User: The target is the putative toxin-antitoxin system antitoxin component from an unclassified Variovorax, possibly just one domain of it.

Target sequence: MAIPARTFHRRQQKAETLSATETDRVLRIVRIASHAAQVFGSEEKARRWLSKDNRMLGATPLQMLSTDAGAHEVEAELNRIEFGDFA

Starting binder sequence: SAEEEAEFLRRFLTAAIRLMKRKRNDPSFTEEELIRAVERAGEEIAAEMGRSFSVDDGVAFFLRLIAQAGIGFILDILKEPFGDLFDRLFPDQ

This is the structural model for those sequences.
């Protein structure tokens, strides 16, 4: 008798799962990167912008994304580029 | 509940990113096969948690991002901010 060989999800490898904090970082980073791709009209331009030193941020946007505070600053800069300072 | 949704997302994103890395390392693995594997992982995780699978919120966004942006872009933007942690959570095969 053959039982479907679907391995039980890494046999409870929860120690290797993203933490809650890391999960939030992943979602934030990919959302900001997707927003950059939308703002600049291409993934290539977004990756270039994320990788270059940015005078407003004092670092590359990608370096800033390693912290919550840095990601907030990058998102604010993208909003300024996309919408300007309306409010 | 918000706690159950957060637990699902933790497991789902871990599995999804591992599958993306596996796809990048395996030329025979297609993008369509990746999308279906990620969806299947979500279904399996939801079933383990005793809930129906939903593609709302972060899941839907992440699946759309894979389909539109390509996994190279997603993996590249995650690698630098995560540094050594990236390689520990998502080791090469």
């Amino acid at each position: 008798m053959a039982i479907p060989a679907r391995t039980f999800h890494r046999r409870q490898q929860k120690a290797e799962t993203l933490s809650a904090t890391e999960t939030d970082r992943v979602l934030r980073i990919v959302r900001i990167a997707s927003h950059a791709a939308q703002v600049f009209g291409s993934e290539e331009k977004a990756r270039r912008w994320l990788s270059k030193d940015n005078r407003m941020l004092g670092a590359t946007p990608l370096q800033m994304l390693s912290t919550d505070a840095g990601a907030h600053e990058v998102e604010a800069e993208l909003n300024r580029i996309e919408f300007g300072d309306f409010a | 509940s918000a706690e159950e949704e957060a637990e699902f997302l933790r497991r789902f994103l871990t599995a999804a990113i591992r599958l993306m890395k596996r796809k990048r390392n395996d030329p025979s693995f297609t993008e369509e096969e990746l999308i279906r594997a990620v969806e299947r992982a979500g279904e399996e995780i939801a079933a383990e948690m005793g809930r129906s699978f939903s593609v709302d919120d972060g899941v839907a966004f992440f699946l759309r991002l894979i389909a539109q942006a390509g996994i190279g872009f997603i993996l590249d933007i995650l690698k630098e901010p995560f540094g050594d942690l990236f390689d520990r959570l998502f080791p090469d095969q």

Expert: All the structures and binding outcomes discussed here come from computation, not from measurement.

User: What does the binder mutation F61Y do?

Expert: Predicted affinity is essentially unchanged. In the binder's third helix, F61 lies against target V30, R31 and S34, whereas tyrosine only grazes R31. Binder L65 and A69 pick up contacts in the same area, which may compensate. The starting design remains the template, the best design so far and the basis for the next variant.

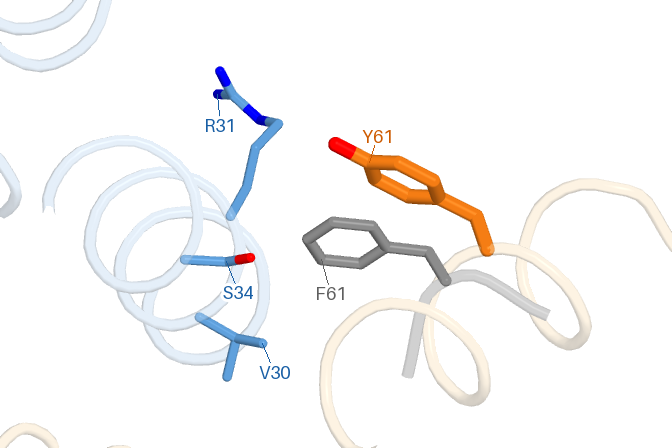
F61Y beside target V30, R31 and S34, with the old side chain in gray, the new one in orange and target residues in blue. Throughout, dashed lines are the polar contacts of just the one model drawn; the text follows the consensus of the predictions, so the two can differ.

User: What about E44K together with F73V?

Expert: The pair is predicted to destabilize the complex greatly and is dropped. Binder position 44, in helix 2, has no lasting target contact with either residue. In helix 4, F73 rests on target A33, E43, A46 and R47, and the shorter valine loses both alanines. That lost packing is the likelier cause, though this variant cannot separate the mutations.

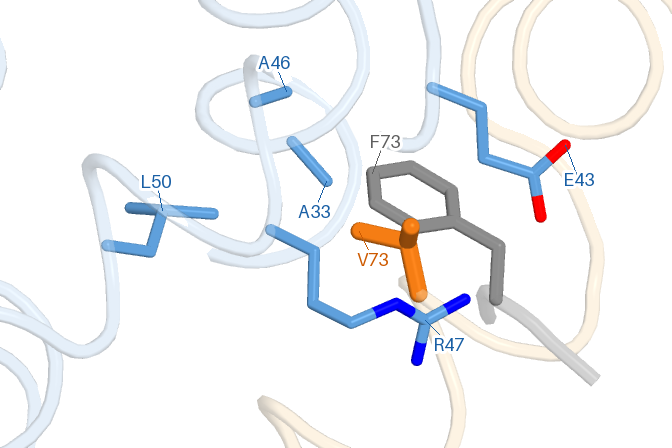
F73V with target A33, E43, A46, R47 and L50.

User: And F73Q on its own?

Expert: Computed binding goes down sharply, so the template stays. This variant cannot be placed reliably on the target, which leaves its contacts uncertain. Plausibly, a polar amide is a poor match for the methyl groups of target A33 and A46, which the phenyl ring covers.

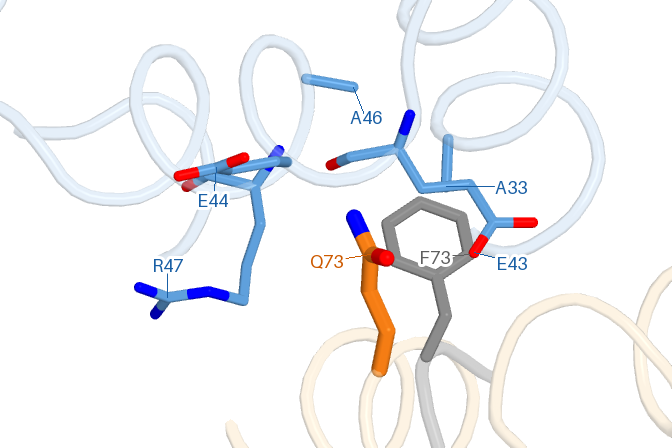
F73Q laid onto the template's pose, with target A33, E43, E44, A46 and R47.

User: How does L9M fare in the binder's first helix?

Expert: It is expected to leave affinity about where it is, and is not kept. Leucine and methionine are both hydrophobic, and each only brushes target T23 and L27. Binder R10 loses its contact with T23 at no evident cost.

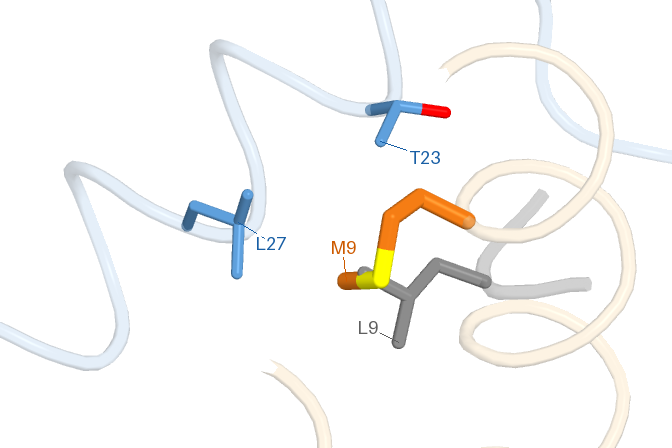
L9M next to target T23 and L27.

User: What happens with L85R?

Expert: This mutation is predicted to stabilize the complex, and the variant becomes the template. In the loop after binder helix 4, leucine leans on target E22 without answering its negative charge. Arginine forms a salt bridge with it, the likely source of the gain. Elsewhere, the backbone of binder G70 gains a hydrogen bond to target E43, and binder F73 and L89 reach target A37 and T17, respectively.

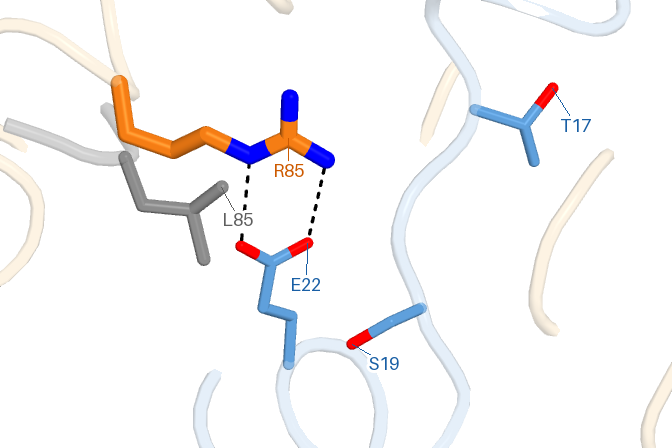
L85R with target T17, S19 and E22.

User: What does Q68R do on that template?

Expert: Computed binding holds level, and Q68 stays. Neither side chain at this helix 3 position keeps a steady hold on the target, so the added charge has no apparent partner.

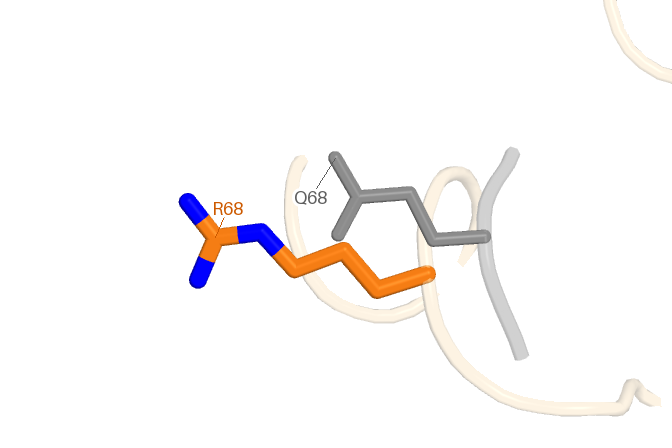
Q68R, with no target residue close enough to be drawn.

User: And R11K?

Expert: Predicted affinity hardly moves, so the template is unchanged. The swap preserves the positive charge in binder helix 1, and both residues make only glancing contact with target T17.

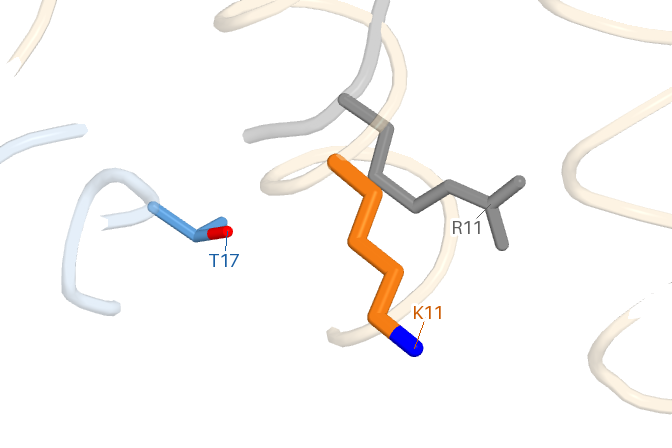
R11K near target T17.

User: What about combining I77L and P81A in helix 4?

Expert: Together they are expected to enhance affinity, and both enter the template. Leucine keeps the isoleucine's contacts with target R47 and L50 while trading I29 for L62. Alanine also moves from the proline's partner, target I29, to L62, and makes a backbone hydrogen bond to target R25. Binder E80 gains a salt bridge with target R47.

Leucine and alanine generally suit helices better than isoleucine and proline, so the helix may sit more comfortably on this hydrophobic patch. Neither mutation can be credited alone.

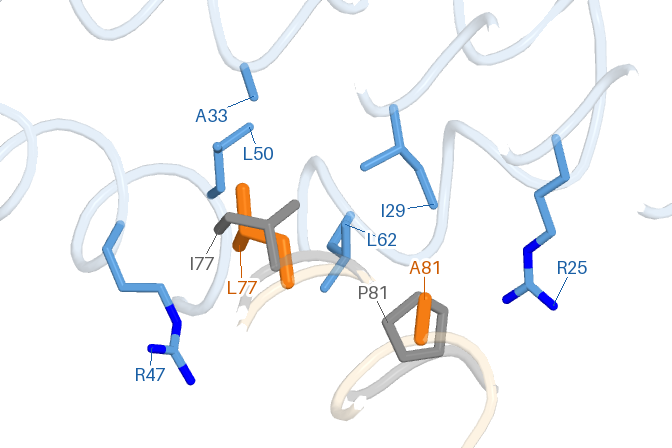
I77L and P81A among target R25, I29, A33, R47, L50 and L62.

User: What if position 85 changes again, with R85Q?

Expert: Predicted affinity decreases, and arginine is retained. In the current template, R85 forms salt bridges with target E16 and E22, while neutral glutamine makes no persistent contact. Since arginine also outperforms leucine, positive charge, rather than polarity alone, seems to be what this acidic patch favors.

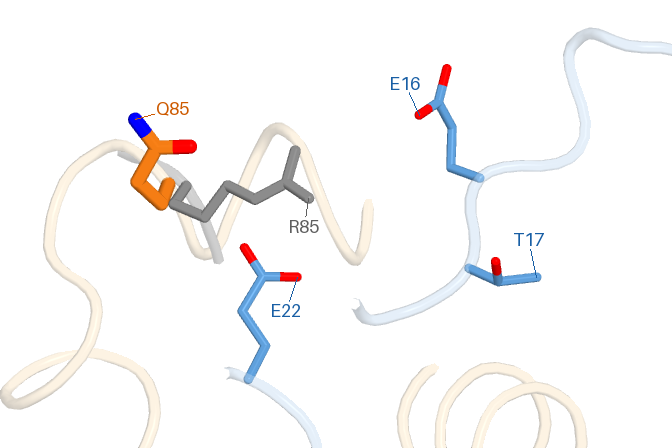
R85Q with target E16, T17 and E22.

User: How does E80T compare with the template?

Expert: Computed binding is about the same, so E80 stays. Threonine still touches target L62 but gives up the glutamate's salt bridge with target R47 and hydrogen bond to S51. Those polar links appear dispensable, unless new packing by binder R10 and L89 offsets them. Salt bridges evidently need not all count equally.

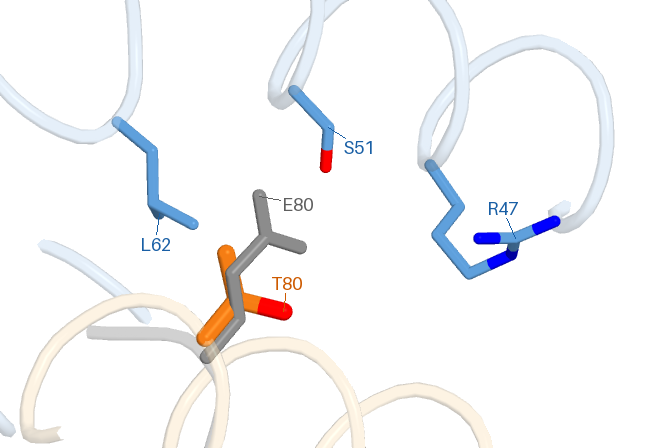
E80T beside target R47, S51 and L62.

User: What does R10Q do?

Expert: It is predicted to have little effect on the complex and is left out. From binder helix 1, glutamine lies against target S19 and A20 just as arginine does, suggesting that this contact needs no charge.

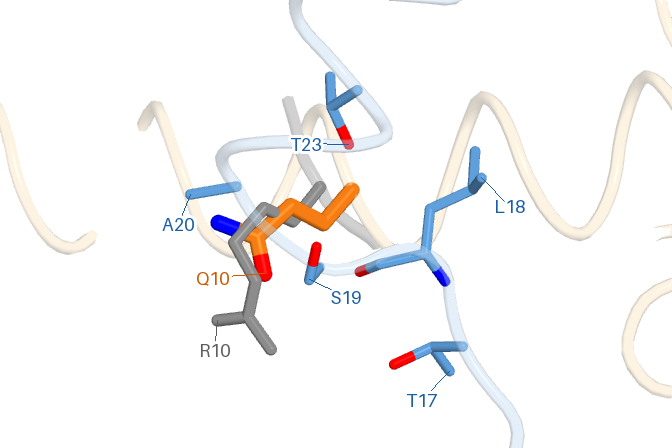
R10Q with target T17, L18, S19, A20 and T23.

User: And L78W?

Expert: No real change in affinity is expected, and leucine remains. In binder helix 4, L78 sits on target V26 and I29. Tryptophan keeps both, extends to V30 and hydrogen-bonds to the V26 backbone. The site seems to have room for a large ring, but the contacts do not explain why the additions bring no gain.

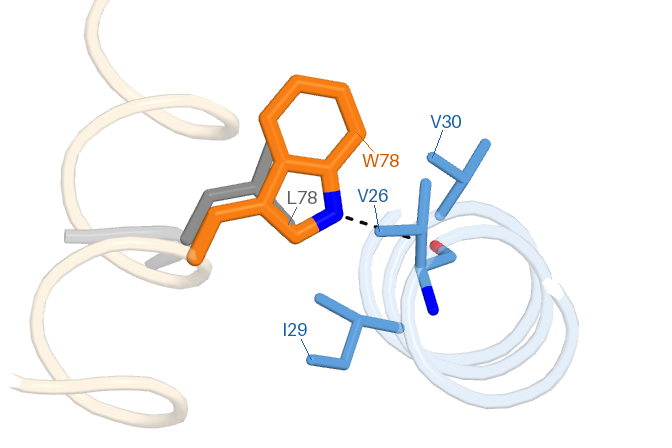
L78W against target V26, I29 and V30.

User: What about F82M, one turn further along?

Expert: Predicted affinity stays similar, and the template keeps F82. The ring contacts target E22, R25 and V26, while methionine retains only E22. Binder R10 and L89 gain packing on target T23 and E16, respectively, which may mask a loss, but the ring does not look essential.

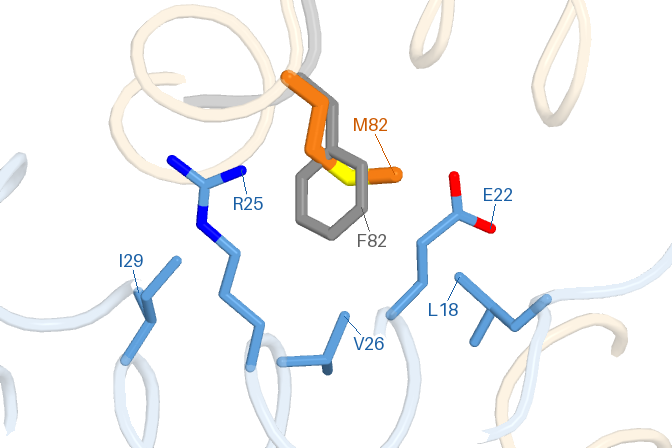
F82M with target L18, E22, R25, V26 and I29.

User: What happens with F73L?

Expert: Computed binding goes up, making this the new template. Leucine keeps target A33, E43 and R47 and lets go of A37 and A46. Other contacts shift too: binder L13 gains target V26, binder L65 gains target R31, and binder R10 moves from target S19 and A20 to T17.

Unlike glutamine, leucine is nonpolar, and unlike valine, it reaches A33. Being less bulky than phenylalanine, it may let the neighboring helices settle better, although the contacts do not establish that.

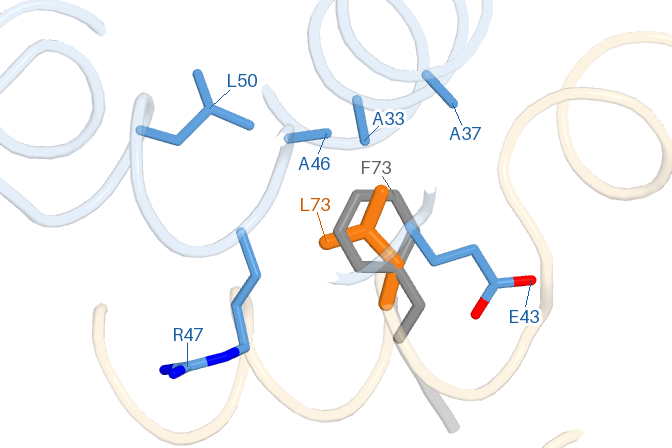
F73L among target A33, A37, E43, A46, R47 and L50.

User: How does A81T fare?

Expert: It is predicted to neither stabilize nor destabilize the complex appreciably, so alanine stays. Threonine exchanges the backbone hydrogen bond to target R25 and the contact with L62 for packing on R25 and I29. Either small residue seems to fit, and that hydrogen bond does not appear necessary.

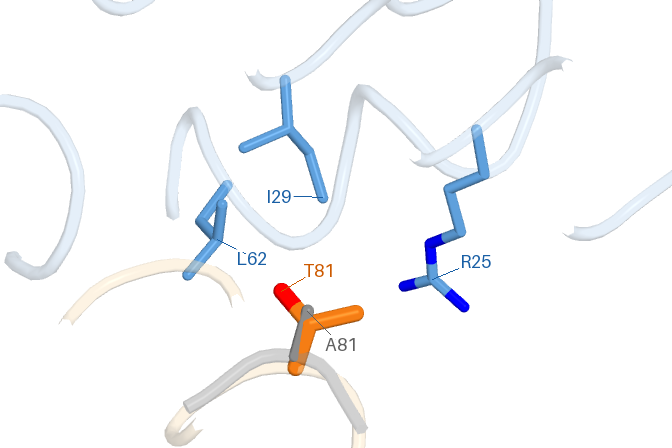
A81T with target R25, I29 and L62.

User: And Q68N?

Expert: Predicted affinity is much the same, and the mutation is not adopted. Binder Q68 now rests on target S34 and Q38. The shorter asparagine loses Q38 but adds a hydrogen bond to S34, apparently an even trade.

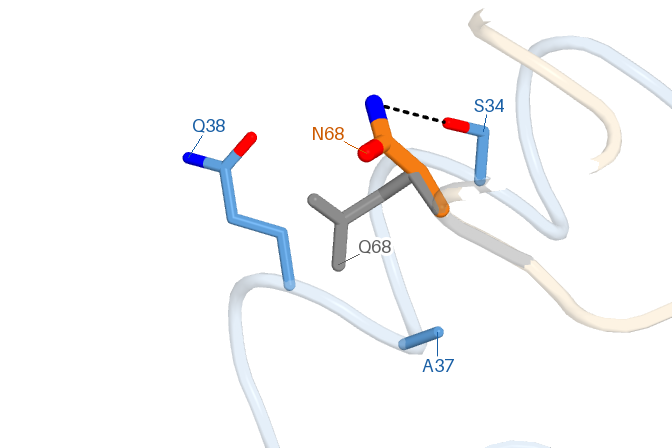
Q68N near target S34, A37 and Q38.

User: What does D87Y do in the binder's C-terminal loop?

Expert: Computed binding barely shifts, leaving the template as it is. Neither residue engages the target consistently. Binder R10 and R18 gain hydrogen bonds to target T17 and the E16 backbone, respectively, while binder F90 loses target L18, with no net benefit.

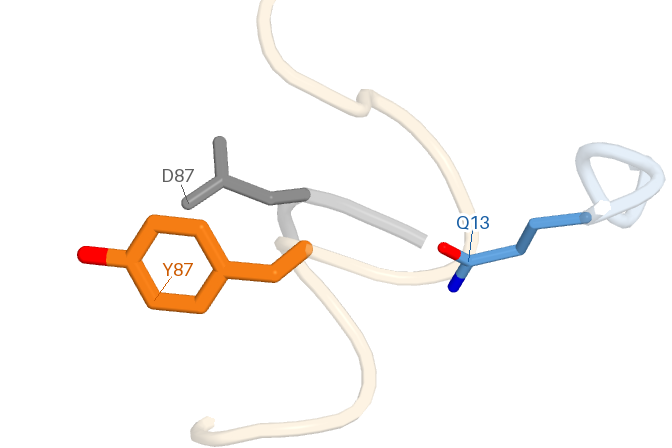
D87Y near the target's Q13.

User: What about L13Q together with D76H?

Expert: The pair is expected to leave affinity roughly unchanged, and neither is carried forward. In binder helix 1, L13 contacts target V26 and L27. Glutamine keeps V26, loses L27 and hydrogen-bonds to the backbone of target T23. In helix 4, histidine settles against target R47, which aspartate only skims. Both mutations could be neutral, or their effects could cancel.

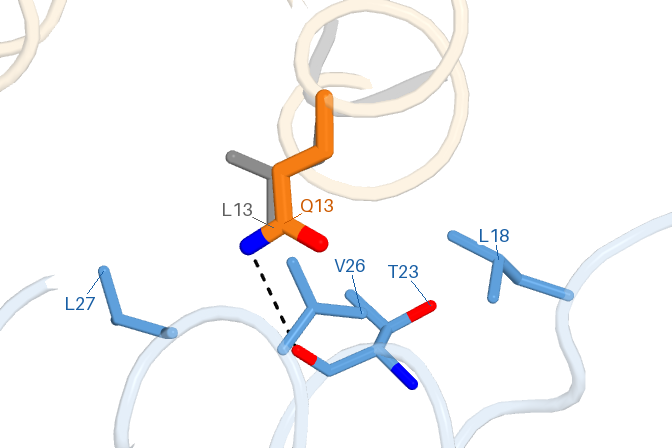
L13Q with target L18, T23, V26 and L27.

User: And D84Q?

Expert: Predicted affinity shows no clear change, so D84 stays. This binder loop position has no stable target contact with either side chain. Elsewhere, binder R18 gains a hydrogen bond to the target E16 backbone while binder R88 loses one, and such shifts seem to balance.

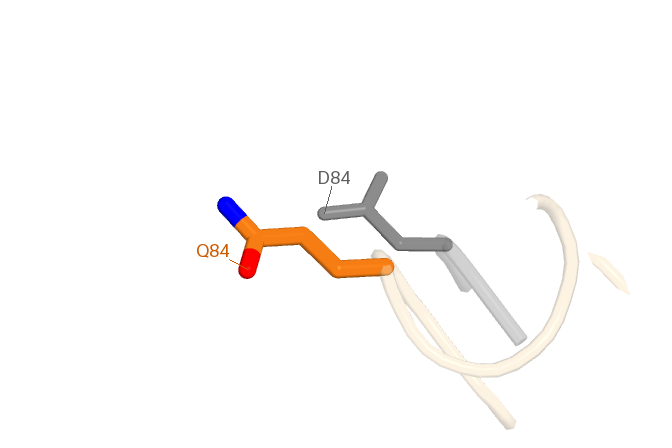
D84Q, with no target residue near enough to be drawn.

User: Which design is best overall?

Expert: It is the template carrying F73L, I77L, P81A and L85R. Its predicted affinity is far higher than that of the starting design, and its interface is modelled with confidence.

Final binder sequence: SAEEEAEFLRRFLTAAIRLMKRKRNDPSFTEEELIRAVERAGEEIAAEMGRSFSVDDGVAFFLRLIAQAGIGLILDLLKEAFGDRFDRLFPDQ

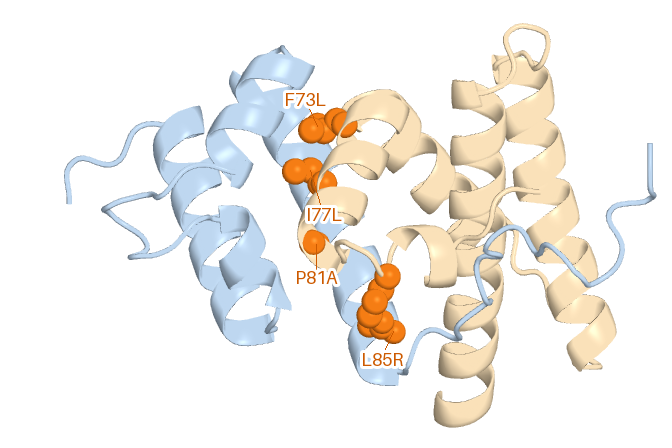
The whole final complex, with the target in pale blue, the binder in pale orange and the side chains that differ from the start as orange spheres.

User: What does this target want from a binder?

Expert: The predictions favor hydrophobic coverage of the helical face formed by target V26, L27, I29, V30 and A33, extending to L50 and L62. Binder L73, L77 and L78 supply this from helix 4, supported by F62, L65 and A69 in helix 3 and L9 and L13 in helix 1. Position 73 appears to need a nonpolar side chain long enough to reach target A33, with leucine preferred over phenylalanine. Leucine at 77 and alanine at 81 are favored as a pair, and threonine is tolerated at 81.

Beside that surface, the predictions favor arginine at binder position 85, facing target E16 and E22, while binder L89 and F90 cover target L18.

They argue against glutamine at 73, the combination of E44K and F73V, and an uncharged residue at 85. Extra bulk at 78 brings no predicted gain, nor do the mutations tried at loosely engaged positions such as 11, 68, 84 and 87.